# Reshaping a minibinder for a gonococcal phage protein

The target was the phage associated protein from Neisseria gonorrhoeae.

Target sequence: MSYLEDVKNALRVIDNLCKEALKEPESLEGYIDEIRDKADEADTSLEFLKDVINYGISDLKNVIEVFEDCV

Starting minibinder: NKEVAEMEKEKDELREAVENGNPGIDFPLIDYERKLKKKLAKALKKGDKKKLKKYLKIAKDLLDIFELFKKKVDEDLEEDND

In silico complex, binder last:
């Protein structure tokens, strides 16, 4: 499982939905709804990715500080 | 020594994956940090200062890898236009 992979995959799906909408313009509203839903998924995954990165950096800095006192 | 060497090898693999833009690297980084913290705690409990120093060096390297990952993710976001 990977949030970065989820973001990149969502962007690929959106690109494909755009291409399909051009082939079938009578269904444009349906494609726009799917694009909006997928964009919301990508945004959620991106926020989780940012949280994971920032937590990892902060936690690791604390770990380094604590254990440097033990050596 | 084999234990430390395996952790160093895994660290180098993670650095390479981040440098190559592997999209599945975020959870492997978290899992590795969790594993490294356990190794540090165990080395401290046993009073094994050689392992403690080696794992601490690895922790500093891992921090550099996390910082590189953040930089690459931030660059990707800056390249996206509205």
């Amino acid at each position: 499982m990977s949030y970065l992979e989820d973001v990149k995959n969502a962007l690929r799906v959106i690109d494909n939905l755009c291409k399909e909408a051009l082939k079938e313009p009578e269904s444009l509203e349906g494609y726009i709804d799917e694009i909006r839903d997928k964009a919301d998924e990508a945004d959620t995954s991106l926020e989780f990715l940012k949280d994971v990165i920032n937590y990892g950096i902060s936690d690791l800095k604390n770990v380094i500080e604590v254990f440097e006192d033990c050596v | 020594n084999k234990e430390v060497a395996e952790m160093e090898k895994e660290k180098d693999e993670l650095r390479e994956a981040v440098e190559n833009g592997n999209p599945g690297i975020d959870f492997p980084l978290i899992d590795y940090e969790r594993k490294l913290k356990k190794k540090l705690a165990k080395a401290l409990k046993k009073g094994d200062k050689k392992k403690l120093k080696k794992y601490l060096k690895i922790a500093k390297d891992l921090l550099d890898i996390f910082e590189l990952f953040k930089k690459k993710v931030d660059e990707d976001l800056e390249e996206d236009n509205d």

Every structure and binding verdict here came from computation, with nothing measured experimentally.

## Step 1: Asp26, Phe27 and Leu62

The binder received asparagine in place of Asp26, leucine in place of Phe27 and arginine in place of Leu62. Asp26 had hydrogen-bonded to target Ser2 and the backbone of Tyr3 and Leu4, Phe27 had covered target Met1 through Tyr3, and Leu62 had touched target Leu60.

The variant ranked lower, so the starting design remained the parent, the running best on which each step built. Arg62 still reached Leu60, but Asn26 had no lasting contact and Leu27 only grazed Met1. Letting go of the target's N-terminus probably mattered, though no substitution could be singled out.

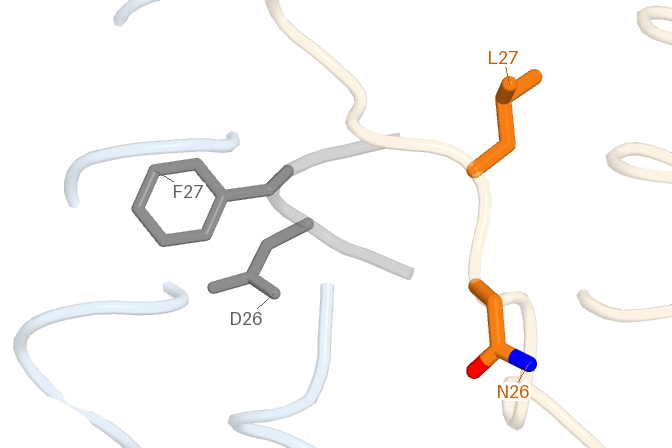
Asn26 and Leu27 (orange) in place of Asp26 and Phe27 (gray), with the old binder overlaid on the new pose and no target residues (otherwise blue) near enough to draw. Each close-up shows one of several predicted models, with close polar atoms joined by dashes; the text counts only contacts that most of the models share.

## Step 2: Glu33, Leu52 and Leu62

This step put glutamine in place of Glu33, alanine in place of Leu52 and tryptophan in place of Leu62. Glu33 had sat near the like-charged target Asp59, Leu52 against target Phe67, Cys70 and Val71, and Leu62 against target Leu60.

The modelled interface deteriorated, and the parent stayed. Gln33 hydrogen-bonded to Asp59 and Trp62 kept Leu60, but Ala52 scarcely reached Val71. The lost hydrophobic packing may have outweighed any relief from charge repulsion.

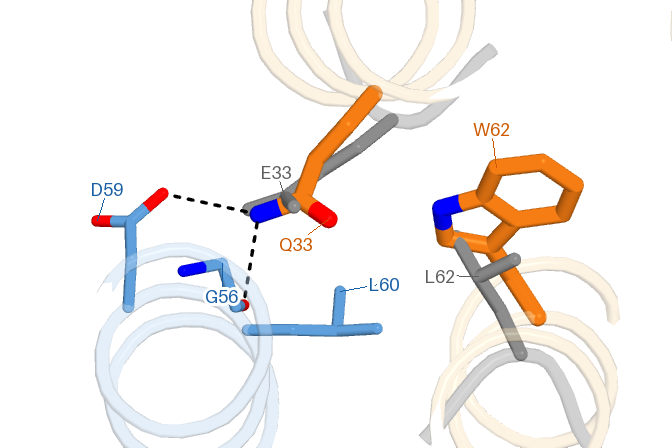
Gln33 and Trp62 in place of Glu33 and Leu62, with target Gly56, Asp59 and Leu60.

## Step 3: Leu40

Methionine went in place of Leu40, which had rested on target Phe67 from the binder's second helix.

The substitution was predicted to be harmless, and was not kept. Met40 reached target Val63 as well as Phe67, while binder Leu52 lost target Cys70, perhaps an even trade.

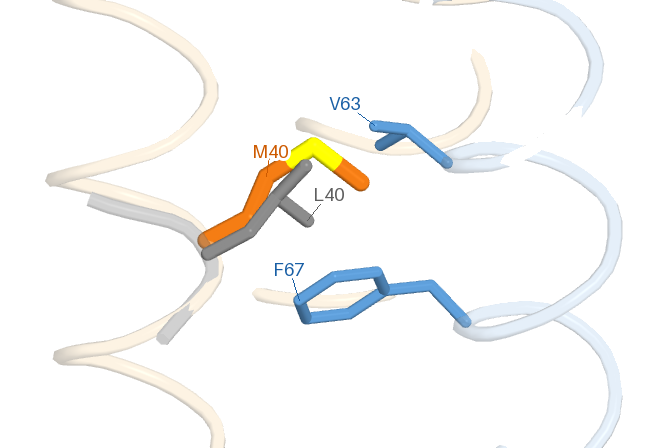
Methionine in place of Leu40, beside target Val63 and Phe67.

## Step 4: Leu52, Leu63 and Phe66

The binder's third helix took tyrosine in place of Leu52, methionine in place of Leu63 and tyrosine in place of Phe66. Leu52 had covered the target's C-terminal end, while Leu63 and Phe66 had shared target Ile57 and Leu60.

This combination ranked lower and was dropped. Tyr66 preserved the old contacts, Met63 lost Ile57, and Tyr52 hydrogen-bonded to the backbone of target Phe67 but left Cys70. Looser packing along the target helix was a plausible cause.

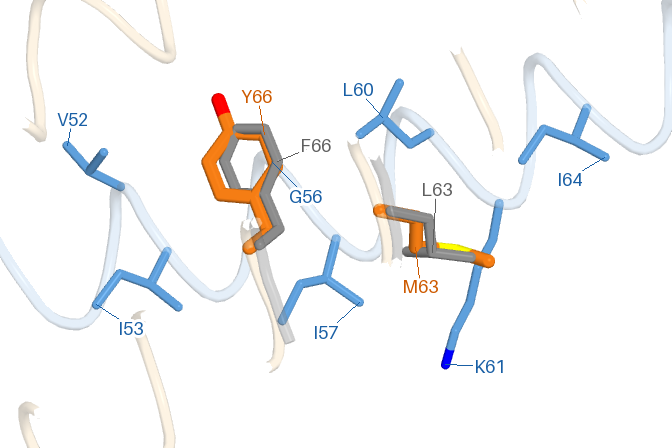
Met63 and Tyr66 in place of Leu63 and Phe66, near target Gly56, Ile57, Leu60 and Ile64.

## Step 5: Phe27, Glu33 and Lys60

Next came glutamine in place of Phe27, histidine in place of Glu33 and arginine in place of Lys60. Phe27 had covered the target's N-terminus, Glu33 had faced target Asp59, and Lys60 had formed a salt bridge with target Glu68.

The modelled interface improved, and all three substitutions entered the new parent. His33 hydrogen-bonded to Asp59, Arg60 maintained the salt bridge, and Gln27 touched only target Met1. Exchanging repulsion between acids for a hydrogen bond was an appealing explanation, but the substitutions' separate effects were unknown.

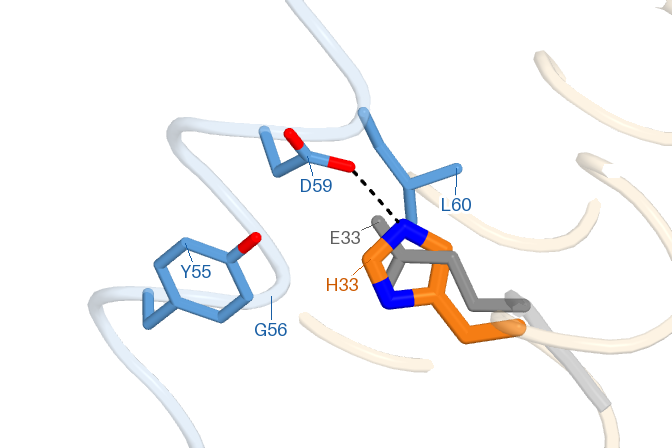
Histidine in place of Glu33, with target Tyr55, Gly56, Asp59 and Leu60.

## Step 6: Leu77

Phenylalanine was tried in place of Leu77, at the end of the binder's third helix, where the leucine had touched target Leu46.

The design ranked higher and became the parent. Phe77 kept Leu46 and also reached target Leu4, Val7 and Leu11. The larger ring apparently spanned a hydrophobic patch between target helices, burying surface beyond leucine's reach.

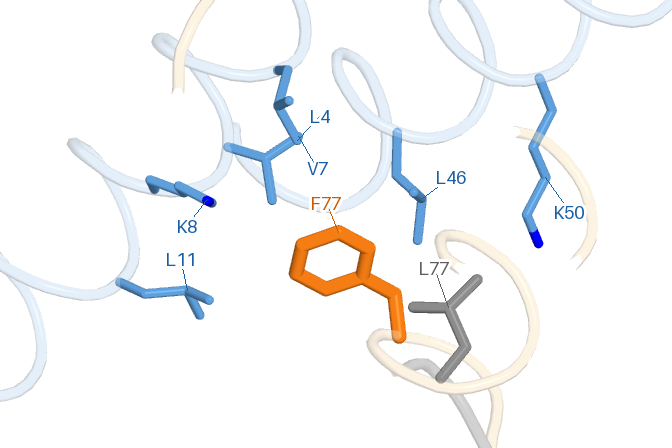
Phenylalanine in place of Leu77, among target Leu4, Val7, Leu11 and Leu46.

## Step 7: Leu40, Leu56 and Glu78

This variant carried methionine in place of both Leu40 and Leu56, and lysine in place of Glu78. Both leucines had touched target Phe67, with Leu56 also meeting target Ile64 and Glu68. Glu78, in a loop, had no regular partner.

The ranking hardly moved, and the parent stood. The methionines preserved those contacts, Met40 added target Val63, and Lys78 stayed free. Flexible hydrophobic side chains seemed adequate stand-ins for these leucines.

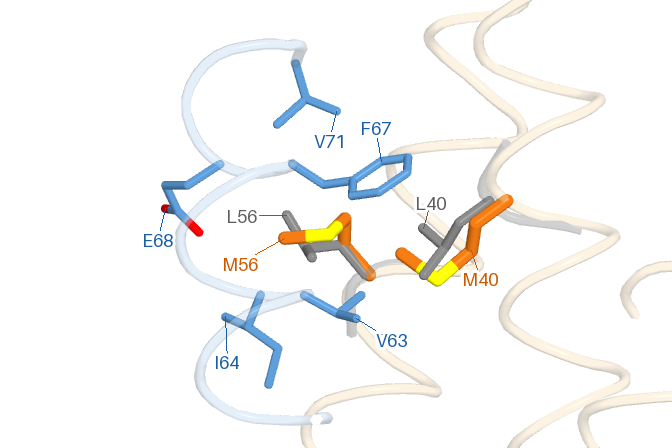
Methionines in place of Leu40 and Leu56, near target Val63, Ile64, Phe67 and Glu68.

## Step 8: His33, Ala59 and Leu63

The substitutions were asparagine in place of His33, phenylalanine in place of Ala59 and tyrosine in place of Leu63. His33 had bonded to target Asp59, Ala59 had touched target Ile64, and Leu63 had nestled among target Ile57, Leu60, Lys61 and Ile64.

The set was predicted to be harmful and was discarded. Asn33 kept the hydrogen bond and Phe59 added target Leu60 and Val63, but Tyr63 lost Lys61 and Ile64. Two new rings a helical turn apart may have crowded the interface.

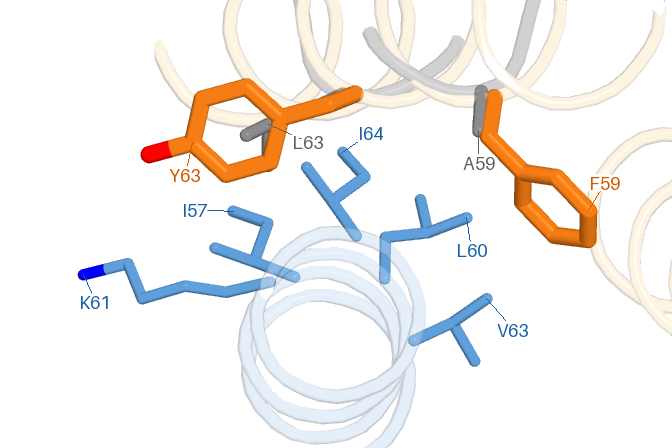
Phe59 and Tyr63 in place of Ala59 and Leu63, facing target Ile57, Leu60, Lys61, Val63 and Ile64.

## Step 9: Glu79

Aspartate went in place of Glu79, a residue in the binder's tail without a persistent target contact.

The design ranked level with the parent, which was retained. Asp79 found no partner either, so shortening the acid presumably changed little.

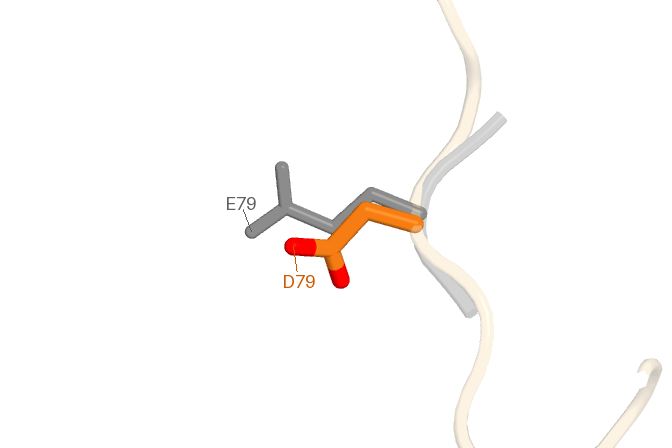
Aspartate in place of Glu79, with no target residue near enough to show.

## Step 10: Asp26

Asparagine in place of Asp26 was now tried alone. The aspartate, on the binder's second helix, had hydrogen-bonded to target Ser2 and the backbone of Tyr3 and Leu4.

The modelled interface deteriorated sharply, and Asp26 stayed. Asn26 bonded to the backbone of target Met1 and Tyr3 but lost the bonds to Ser2 and Leu4. A target helix begins here, and a helix's first turn exposes backbone NH groups that welcome a negative charge. Aspartate probably capped that turn in a way its neutral counterpart could not.

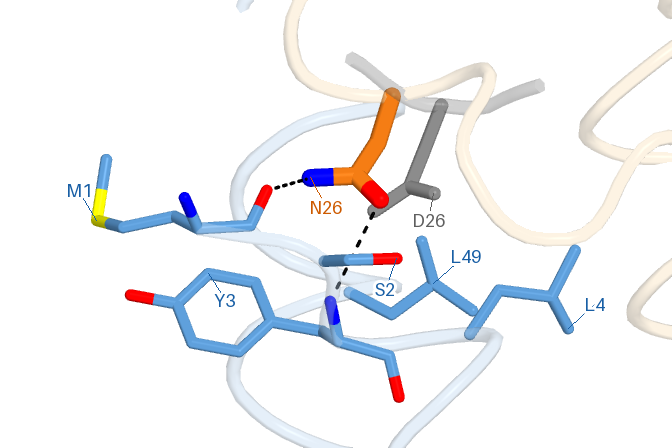
Asparagine in place of Asp26, with target Met1, Ser2, Tyr3, Leu4 and Leu49.

## Step 11: Phe66

The binder took tryptophan in place of Phe66, whose ring had lain over target Gly56 and Leu60.

With the ranking essentially unchanged, the parent carried on. Trp66 kept Gly56 and exchanged Leu60 for target Ile53 and Ile57. Glycine's lack of a side chain likely left room for the larger ring.

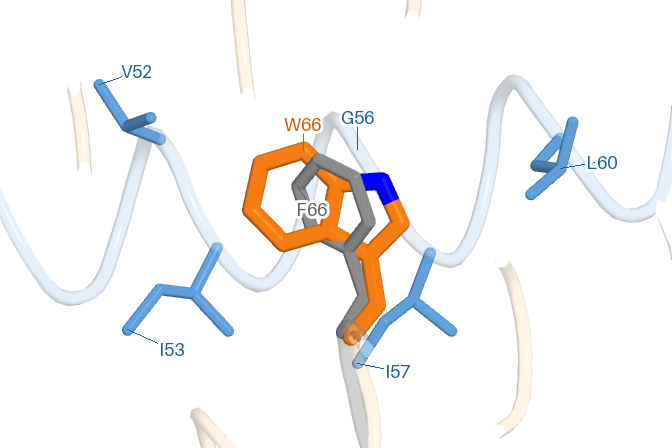
Tryptophan in place of Phe66, over target Ile53, Gly56, Ile57 and Leu60.

## Step 12: Pro23

Aspartate was placed in a binder loop, in place of Pro23, which had only brushed target Leu4, Glu5 and Lys8.

This was predicted to be harmless and was not adopted. Asp23 formed a salt bridge with Lys8, but such pairs at an interface's edge compete with water, which may explain the absent benefit.

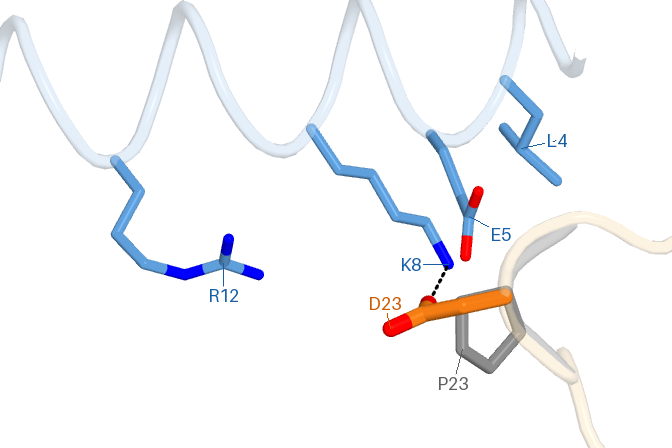
Aspartate in place of Pro23, near target Leu4, Glu5, Lys8 and Arg12.

## Step 13: Lys53, Leu56 and Leu62

This step introduced alanine in place of Lys53, arginine in place of Leu56 and glutamine in place of Leu62. Lys53 had touched target Val71, Leu56 had sat among target Ile64, Phe67 and Glu68, and Leu62 had met target Leu60.

The result ranked lower and was set aside. All three positions kept those partners, and Arg56 added backbone hydrogen bonds and a salt bridge with Glu68. However, binder Leu44 and Leu52 lost target Cys70 and Val71, respectively. A charge in this hydrophobic cluster may have cost more than its bonds returned.

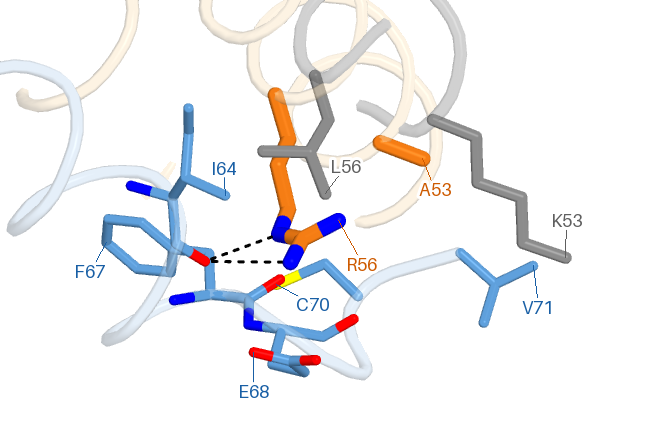
Ala53 and Arg56 in place of Lys53 and Leu56, with target Ile64, Phe67, Glu68, Cys70 and Val71.

## Step 14: Asn22, Asp26 and His33

The variant had aspartate in place of Asn22, leucine in place of Asp26 and asparagine in place of His33. Asn22 had skimmed target Leu4, Asp26 had bonded to the target's first helical turn, and His33 to target Asp59.

It ranked far lower, leaving the parent intact. Asn33 still bonded to Asp59, and Asp22 had no stable contact. Leu26 leaned on target Tyr3 and Val52, but its side chain cannot form hydrogen bonds, making the missing cap the likeliest cause.

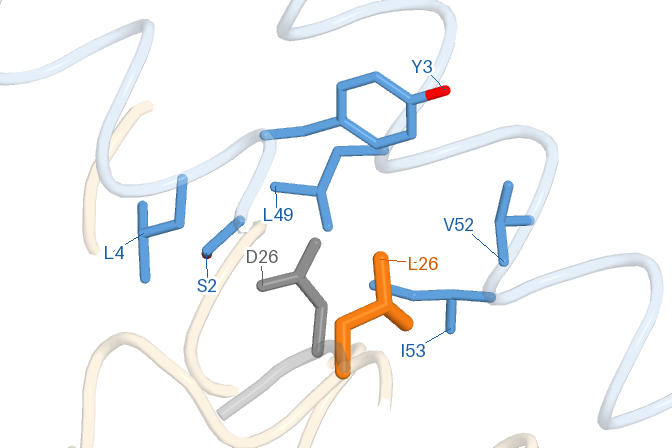
Leucine in place of Asp26, near target Ser2, Tyr3, Leu4 and Val52.

## Step 15: Gly24, Leu56 and Phe77

Here the binder received phenylalanine in place of Gly24, isoleucine in place of Leu56 and tryptophan in place of Phe77. Gly24 had hovered by the target's N-terminus, Leu56 had met target Ile64, Phe67 and Glu68, and Phe77 had bridged target Leu4, Val7, Leu11 and Leu46.

The modelled interface deteriorated, and nothing was carried forward. Phe24 touched target Glu5, Ile56 lost Ile64, and Trp77 gave up Leu4 and Leu11 while gaining target Lys8. Either hydrophobic site may have fitted less well, or the loop may have needed glycine's flexibility.

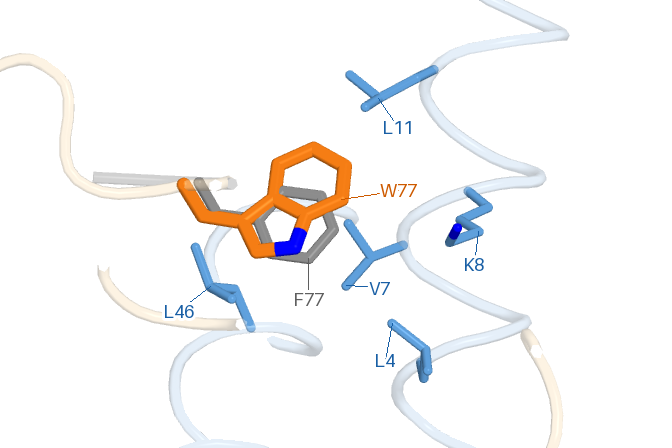
Tryptophan in place of Phe77, with target Leu4, Val7, Lys8, Leu11 and Leu46.

## Step 16: Phe66

Methionine went in place of Phe66, the binder's contact with target Gly56 and Leu60.

The modelled interface held steady, so the parent remained. Met66 settled against target Ile53 and Ile57 instead, suggesting that hydrophobic bulk could serve here without an aromatic ring.

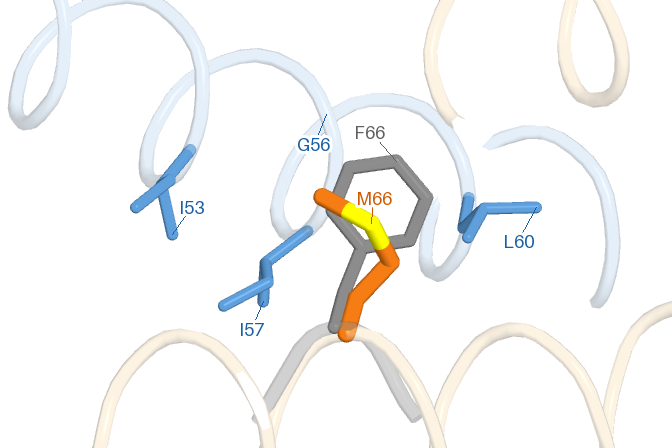
Methionine in place of Phe66, beside target Ile53, Gly56, Ile57 and Leu60.

## Step 17: Asp26, Ala41 and Lys70

This step combined tyrosine in place of Asp26, isoleucine in place of Ala41 and tyrosine in place of Lys70. Asp26 had held the target's first helical turn, and Ala41 had grazed target Phe67. Lys70 had lain along target Ile53 and Ile57, hydrogen-bonding to Asn54.

The combination was predicted to be very harmful and was dropped. Tyr26 touched target Ser2, Leu49 and Val52 without hydrogen bonds, Tyr70 lost the Asn54 bond, and Ile41 remained peripheral. Losing the cap again seemed the main problem, and a new salt bridge from binder Asp74 to target Lys50 did not compensate.

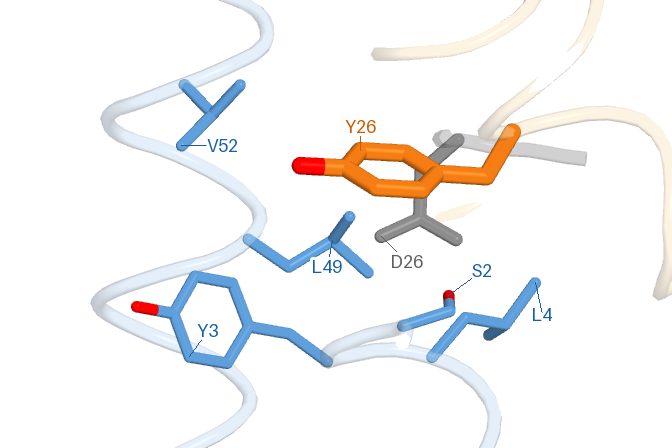
Tyrosine in place of Asp26, with target Ser2, Tyr3, Leu4, Leu49 and Val52.

## Step 18: His33

Asparagine was tried alone in place of His33, which had hydrogen-bonded to target Asp59 and touched target Leu60.

The design ranked about the same, and His33 stayed. Asn33 reproduced both interactions, which suggested that the lower rankings in steps 8 and 14 arose from the accompanying substitutions.

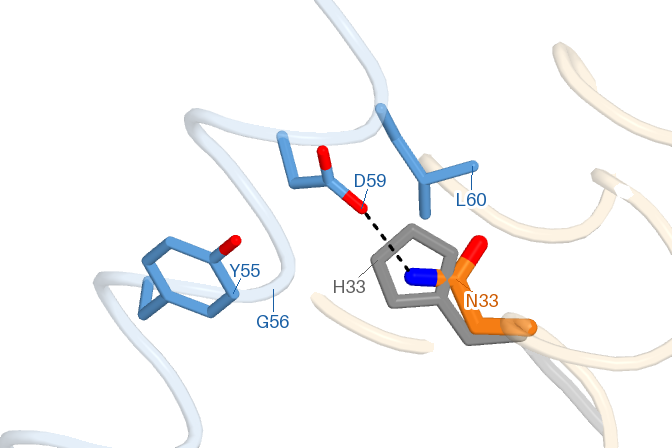
Asparagine in place of His33, with target Tyr55, Gly56, Asp59 and Leu60.

## The resulting design

The best design was the parent established in step 6, carrying Gln27, His33, Arg60 and Phe77. It ranked far higher than the start, and its interface was predicted with confidence.

Final sequence: NKEVAEMEKEKDELREAVENGNPGIDQPLIDYHRKLKKKLAKALKKGDKKKLKKYLKIARDLLDIFELFKKKVDEDFEEDND

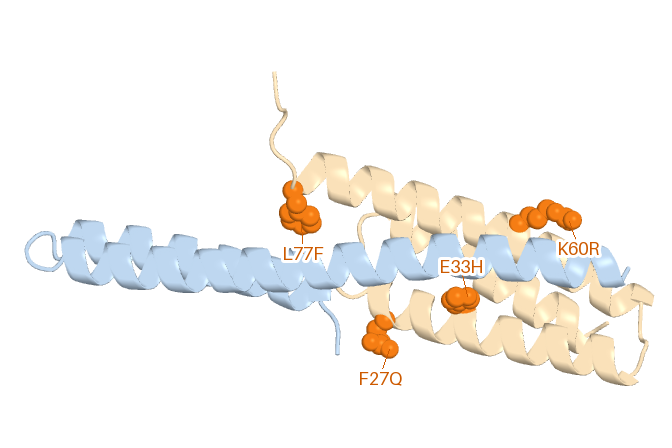
The final complex, with the target pale blue, the binder pale orange and side chains that differ from the start as orange spheres.

## What this target wants from a binder

Above all, the predictions favored aspartate at binder position 26, bonded to the start of the target's first helix. They also favored phenylalanine at 77, spanning target Leu4, Val7, Leu11 and Leu46. Opposite target Asp59, histidine and asparagine served about equally as hydrogen-bonding partners at 33, while binder Lys37 and Arg60 supplied positive charges for target Asp59 and Glu68.

Much of the remaining modelled interface was hydrophobic, with binder Leu40, Leu44, Leu52, Leu56, Leu63, Phe66, Phe69 and Val73 following the target from Leu49 to Val71. Methionine was tolerated at 40, 56 and 66, as was tryptophan at 66.

The predictions argued against replacing Asp26, even with asparagine. More tentatively, since these substitutions came in groups, they disfavored an acid at 33, alanine at 52, arginine at 56 and paired aromatic rings at 59 and 63. Extra hydrogen bonds or salt bridges did not reliably raise a design's rank, particularly when existing hydrophobic packing was lost.